Student: The target is the probable transcription termination protein NusA from Thermoprotei, possibly one domain of it: MSGDDRITLEELRYISVFHSITGVTAYRCIVDEENNRLIFLVSEGEAGKAIGRGGRLIKLLREALGKNIEVVEYSSELEKIVKNLFPGVNIEGISVRERNGVKQVIIKVSEEDKGAAIGKGGKNVKRARLVLNKLFGVDKVVIR

The starting minibinder has 87 residues: SINYFPLLPVVIFLREMGVDLSPFDHVEIPVPDEEIAEALKEVDAKRGKPKEQIKEGKEIVKQFKEEDPEIAELLDYIAEQLEKLAQ

The predicted pose of the binder on its target:
């Protein structure tokens, strides 16, 4: 993106409710209709505040919004945001490839971590694609 | 071209007052990340002062030129709702 990012009024609504319940500012809200979830991008160090003790605030958000709530800490550094997107996964390498206007991020993980990186029904790798698309214009994410 | 940032706090305020903006859910606004935080901060600071927010919202809406029909509809709706809240 060349500097400006767009949000819908629906996304702004989700961000305002998120702020009202948690006191945390989300910079973006990504809507994943297929998995009935909202993915909020917050400042580094703010995810714990948004989740609350025992996940209390996430539960309140789910009740208020009728959707599953996920929180990802933002970083402008690709390696850092990738690590934030795959908690508990050992990232062995990250490479970026761009061909014919298609930007691809390849994330190398151990064989034992591939299932966790992909997630049930591919939802975790989809989350990574959605977030990296929004932040860096990434079109594809591949787990190897 | 048009800087829609001043509309963010007005939209947030109207929703807090129970106004249904769902017909406009699809409308996109170009917003730098830091301006979302500023819009939320503005609404936080003025919560409990609805007359002030209504007055400011009316002033903001009047400043926009209506080139995009979709934005024009949104602006008209915002103006209408602000008038209703003022009554």
């Amino acid at each position: 993106m060349s500097g400006d990012d767009r949000i819908t009024l629906e996304e702004l609504r989700y961000i305002s409710v998120f702020h009202s319940i948690t006191g945390v500012t989300a910079y973006r809200c990504i809507v994943d209709e297929e998995n009935n979830r909202l993915i909020f991008l917050v400042s580094e160090g703010e995810a714990g505040k948004a989740i609350g003790r025992g996940g209390r605030l996430i539960k309140l958000l789910r009740e208020a919004l009728g959707k599953n709530i996920e929180v990802v800490e933002y970083s402008s550094e690709l390696e850092k945001i990738v690590k934030n997107l795959f908690p508990g996964v050992n990232i062995e390498g990250i490479s970026v490839r761009e061909r014919n206007g298609v930007k691809q991020v390849i994330i190398k993980v151990s064989e034992e971590d591939k299932g966790a990186a992909i997630g049930k029904g591919g939802k975790n790798v989809k989350r990574a694609r959605l977030v990296l698309n929004k932040l860096f214009g990434v079109d594809k994410v591949v787990i190897r | 071209s048009i800087n829609y940032f001043p509309l963010l706090p007005v939209v947030i305020f109207l929703r807090e007052m129970g106004v249904d903006l769902s017909p406009f859910d699809h409308v996109e606004i170009p917003v730098p990340d830091e301006e979302i935080a500023e819009a939320l901060k503005e609404v936080d600071a003025k919560r409990g002062k609805p007359k002030e927010q209504i007055k400011e919202g009316k002033e903001i809406v009047k400043q926009f030129k209506e080139e995009d029909p979709e934005i024009a509809e949104l602006l008209d709706y915002i103006a209408e709702q602000l008038e209703k809240l003022a009554q």

Where do they meet?

Tutor: Binder residues 25 to 31 pair backbone to backbone with the target between Asp5 and Glu10. Binder helices cover the target's nonpolar Ile7, Leu9 and Leu12 and reach its His19, Tyr27 and Arg28. All structures and binding effects here are a prediction model's presumably reasonable guesses, not measurements.

Student: What does V11I+D33P do? Binder Val11 touches target Leu12, while binder Asp33 meets target Tyr27 and forms a salt bridge with Arg28.

Tutor: Predicted binding is stronger, so this becomes the parent, the design that further changes build on. Ile11 adds target Leu9, and Pro33 rests against Tyr27 and Arg28. Nonpolar packing may outweigh the lost bridge, though neither change is isolated.

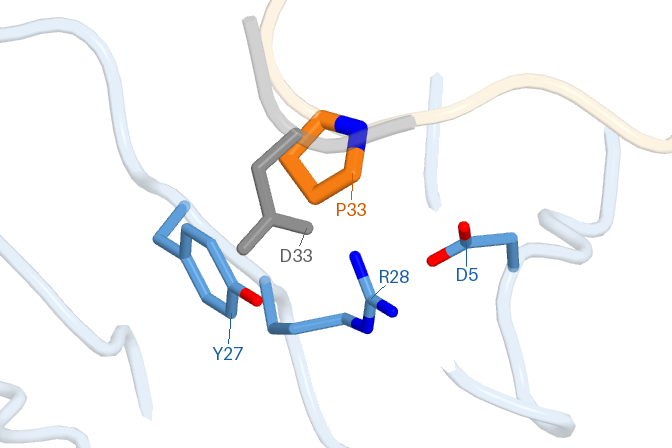
D33P beside target Tyr27 and Arg28, with the old side chain gray, the new orange and target residues blue. The close-ups each come from a single predicted structure, whose polar contacts are dashed; the text counts only contacts that most of the models share.

Student: And D25N? Binder Asp25 makes backbone hydrogen bonds with target Leu9 and Glu10, and a salt bridge with Arg13.

Tutor: It is predicted to be neutral, and the parent stays. Asn25 loses the bridge but keeps the backbone bonds, which probably matter more.

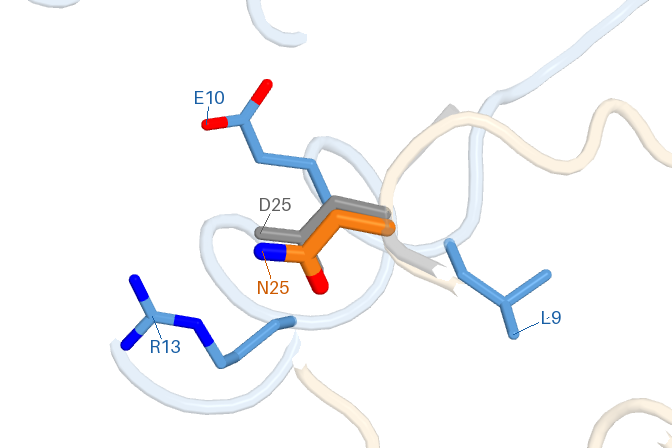
D25N near target Leu9, Glu10 and Arg13.

Student: Binder Ile36, in helix 2, touches target Ile7 and Ile15. What about I36V?

Tutor: The change is predicted to be beneficial and is kept. Val36 retains only Ile7. A smaller side chain might let the helix settle, but the contacts don't explain the gain.

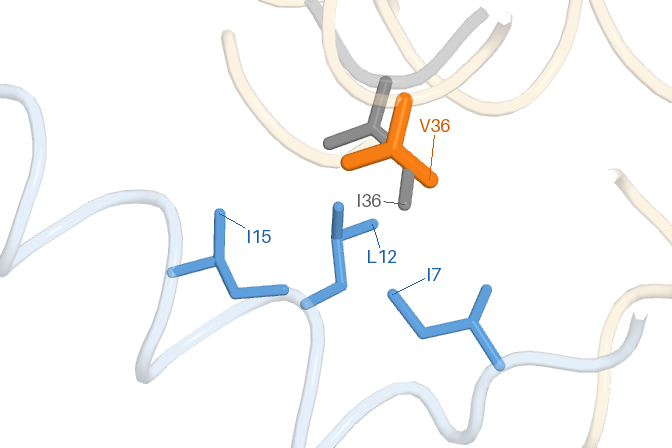
I36V among target Ile7, Leu12 and Ile15.

Student: How about V27I+P33D+L40Q? Binder Val27 touches target Leu9, binder Pro33 target Tyr27 and Arg28, and binder Leu40 target Ser16 and His19.

Tutor: Predicted binding is much weaker. Ile27 keeps its contacts, and Gln40 keeps only His19. Asp33 regains the Arg28 bridge but leaves Tyr27 and sits near target Asp5. That repulsion may contribute, though the changes can't be separated.

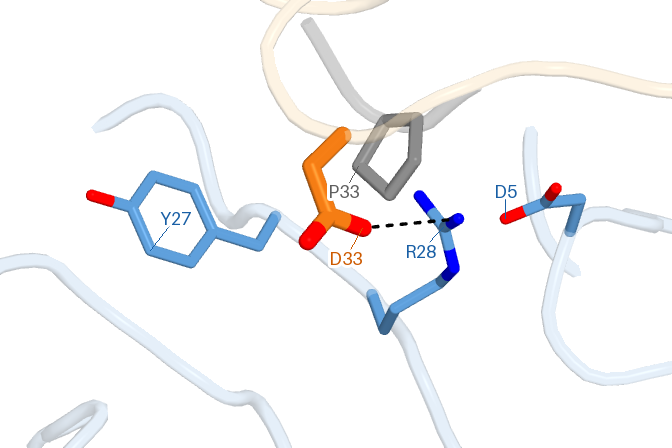
P33D with target Asp5, Tyr27 and Arg28.

Student: Take F24V+V31D+L74Y. Binder Phe24 grazes target Leu9, binder Leu74 rests on it, and binder Val31 pairs with target Asp5's backbone.

Tutor: This mutant is predicted to be highly deleterious. The binder sits differently, Val24 and Asp31 make no lasting contact, and Tyr74 just brushes target Leu12. Losing both pairing and packing plausibly unseats it.

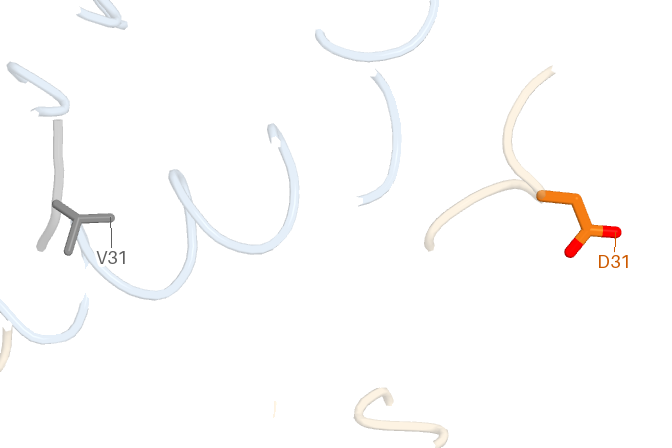
V31D, with the old binder overlaid on the new pose and no target residue near enough to draw.

Student: What of V31Y+P33V? Binder Val31 has that backbone bond, and binder Pro33 lies against target Tyr27 and Arg28.

Tutor: Predicted binding is far weaker. Those contacts survive, while Tyr31 adds target Ile7 and Val33 adds target Asp5, so contacts don't explain it. Bulk at 31 or lost rigidity at 33 might.

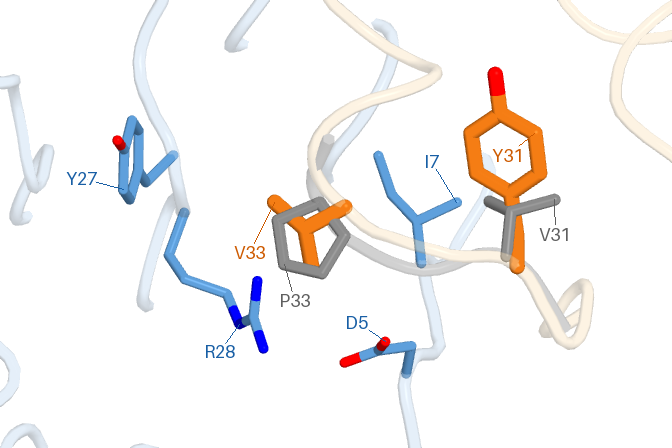
V31Y+P33V beside target Asp5, Ile7, Tyr27 and Arg28.

Student: And P32T? Binder Pro32, in the loop before helix 2, only skims target Asp5.

Tutor: Predicted binding is stronger, making this the parent. Thr32 still hardly reaches Asp5, but binder Val31 now meets target Ile7, and binder Pro33 meets Asp5. A freer loop may seat these neighbours better.

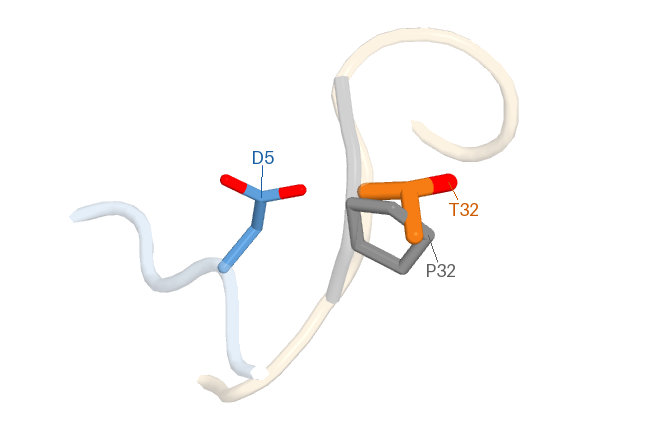
P32T near target Asp5.

Student: Binder Arg15, in helix 1, hydrogen-bonds to target Leu9's backbone and lies against the like-charged target Arg13. What does R15E do?

Tutor: Predicted binding is about unchanged, so Arg15 stays. Glu15 touches Arg13 but loses the hydrogen bond, perhaps cancelling any relief from repulsion.

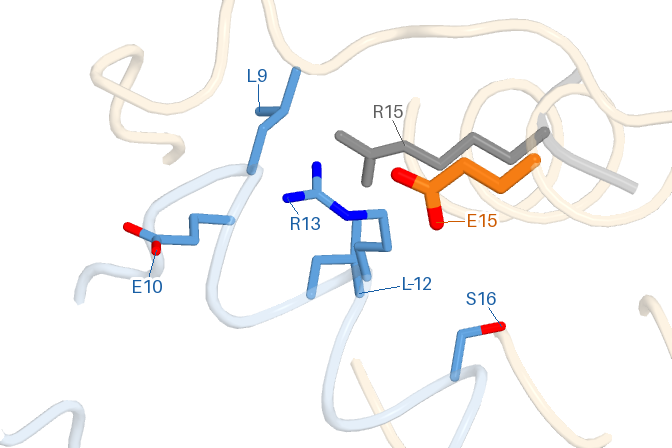
R15E with target Leu9 and Arg13.

Student: What about N3S? Binder Asn3 has no regular contact with the target.

Tutor: It is predicted to be neutral and isn't kept. Ser3 has none either, which is probably why.

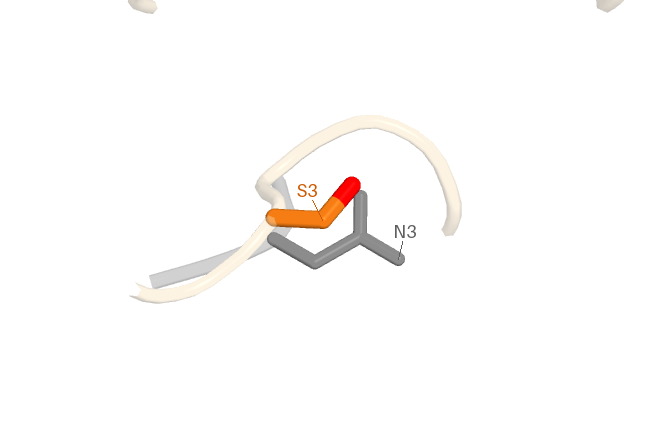
N3S, with no target residue close enough to show.

Student: And V31R? Binder Val31 now holds both target Asp5's backbone and target Ile7.

Tutor: That is predicted to be strongly deleterious. Arg31 keeps the backbone bond but loses Ile7, and binder Pro33 leaves Asp5. A long, charged side chain seems ill suited to this nonpolar spot.

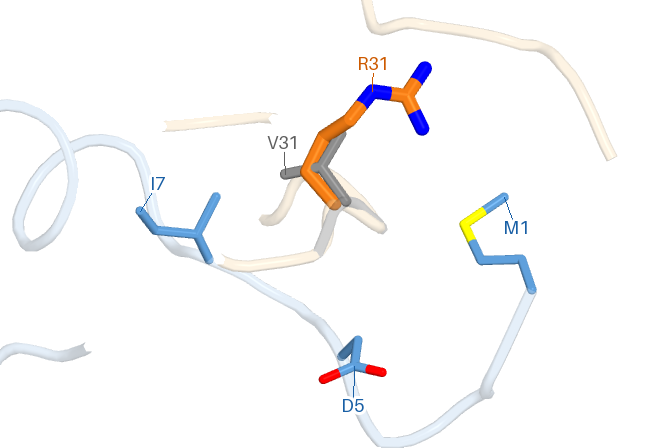
V31R near target Met1, Asp5 and Ile7.

Student: Consider V27L+E28V+L40A. Binder Val27 meets target Leu9, binder Glu28 touches target Thr8 and salt-bridges Arg6, and binder Leu40 covers target Ser16 and His19.

Tutor: Here predicted binding is much weaker. Leu27 keeps its contacts, Val28 touches Arg6 without a bridge, and Ala40 scarcely reaches the target helix. The missing charge pair or the lost packing could be responsible.

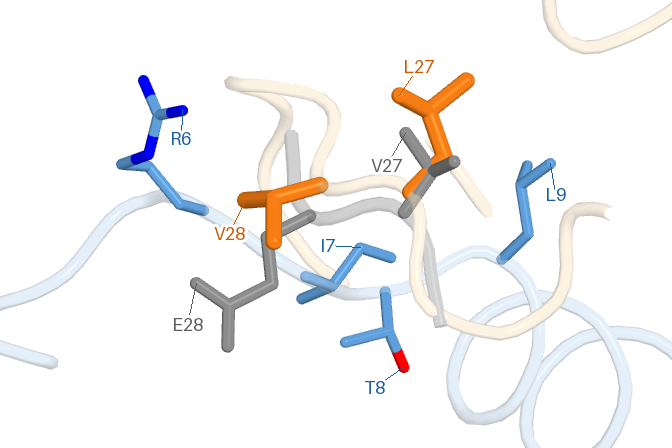
V27L+E28V along target Arg6, Ile7, Thr8 and Leu9.

Student: How does V31H fare, replacing the binder valine that meets target Asp5 and Ile7?

Tutor: Predicted binding is far weaker. His31 touches target Asp5, Arg6 and Ile7 and even hydrogen-bonds to Ile7's backbone, while binder Pro33 again leaves Asp5. A compact, nonpolar fit seems to count for more than extra contacts.

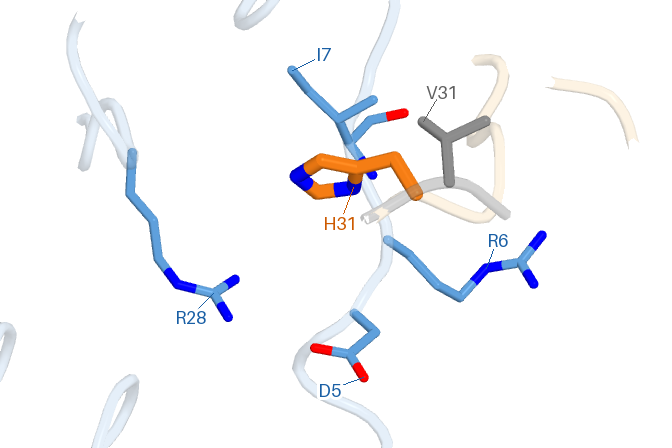
V31H beside target Asp5, Arg6 and Ile7.

Student: What about I12L+R15L+L40Q? Binder Ile12 touches target Leu12, binder Arg15 target Leu9 and Arg13, and binder Leu40 target Ser16 and His19.

Tutor: Together they are predicted to be beneficial, and all carry forward. Binder Leu12 makes only glancing contact, Leu15 lies across target Leu12, Arg13 and Ser16, and Gln40 meets target His19 and Thr25. Leu15 may replace repulsion with packing, and glutamine may suit its polar neighbours, but credit can't be assigned.

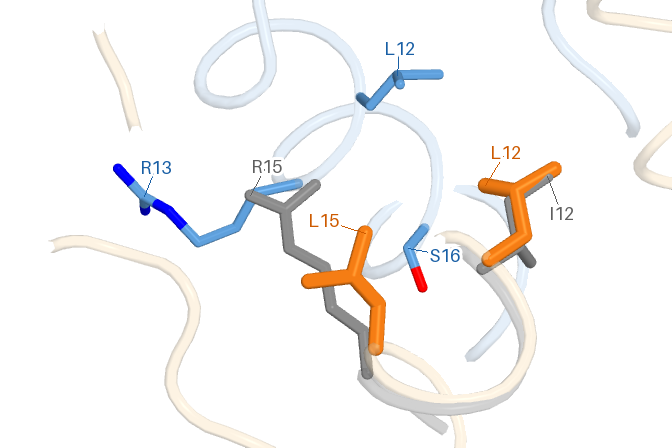
I12L+R15L near target Leu12, Arg13 and Ser16, with the old binder overlaid on the new pose.

Student: Binder Pro33 now touches target Tyr27, Arg28 and Tyr74. And P33E?

Tutor: Predicted binding is weaker. Glu33 keeps only Tyr27 and approaches target Asp5, while binder Val31 loses target Ile7 and Arg28. As with aspartate, repulsion and poorer packing are likely causes.

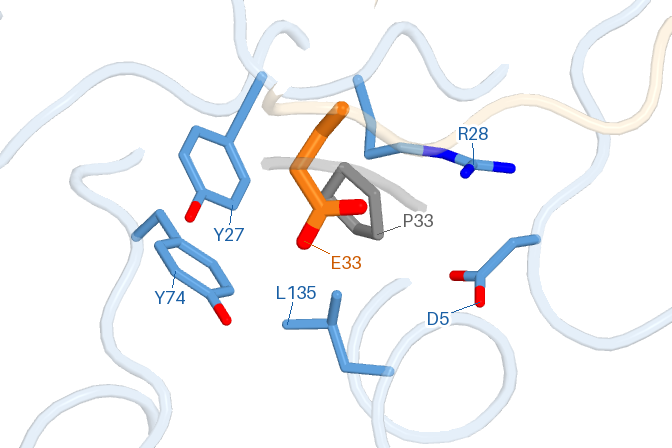
P33E among target Asp5, Tyr27, Arg28 and Tyr74.

Student: What does L12M do? Binder Leu12 only brushes target Leu12 and Ser16.

Tutor: The predicted effect is neutral, so leucine stays. Met12 sits more firmly on target Leu12, suggesting that further packing here adds little.

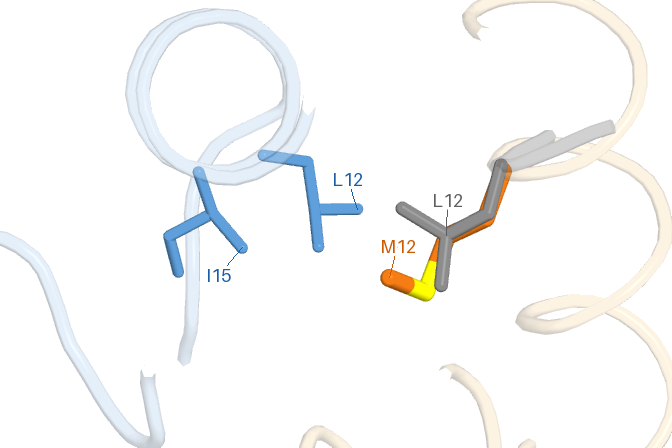
L12M near target Leu12 and Ile15.

Student: And E34F+Q40L? Binder Glu34 hydrogen-bonds to target Tyr74, and binder Gln40 touches target His19 and Thr25.

Tutor: The pair is predicted to be deleterious. Phe34 finds no stable partner, and Leu40 keeps only His19. These spots may prefer polar side chains, though either change could be responsible.

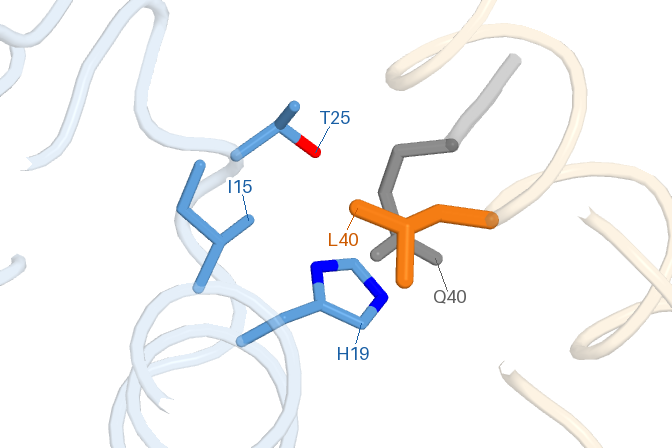
Q40L with target Ile15, His19 and Thr25.

Student: Which design comes out best?

Tutor: The one carrying V11I+I12L+R15L+P32T+D33P+I36V+L40Q. Its interface is confidently modelled, and predicted binding is much stronger than at the start: SINYFPLLPVILFLLEMGVDLSPFDHVEIPVTPEEVAEAQKEVDAKRGKPKEQIKEGKEIVKQFKEEDPEIAELLDYIAEQLEKLAQ

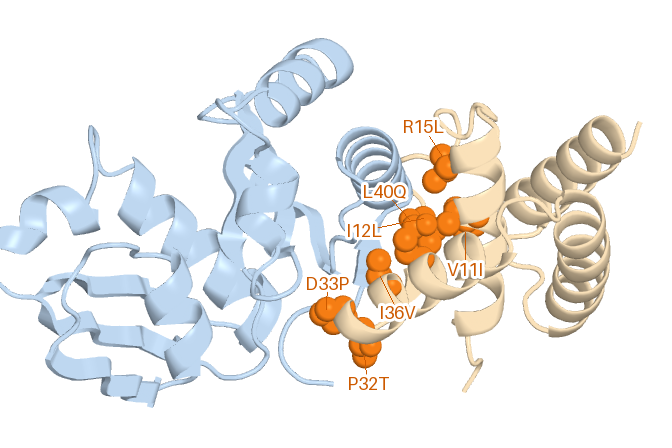
The final complex, with the target pale blue, the binder pale orange and side chains that differ from the start as orange spheres.

Student: So what does this target want from a binder?

Tutor: The predictions favor backbone pairing through binder positions 25, 27, 29 and 31, with compact, nonpolar Val31 against target Ile7. They favor binder Thr32, then Pro33 against target Tyr27 and Arg28, and a small Val36.

Support is less direct, coming from combined changes, for binder Leu15 across the target helix, Glu28 opposite target Arg6, Glu34 beside target Tyr74, and Gln40 by target His19 and Thr25. Binder positions 3, 12 and 25 tolerate the single changes tried.

The predictions argue against bulky or charged residues at binder position 31 and acidic ones at 33, near target Asp5. They also warn against judging by contacts alone: Val36 makes fewer and is favored, while His31 makes more and is not.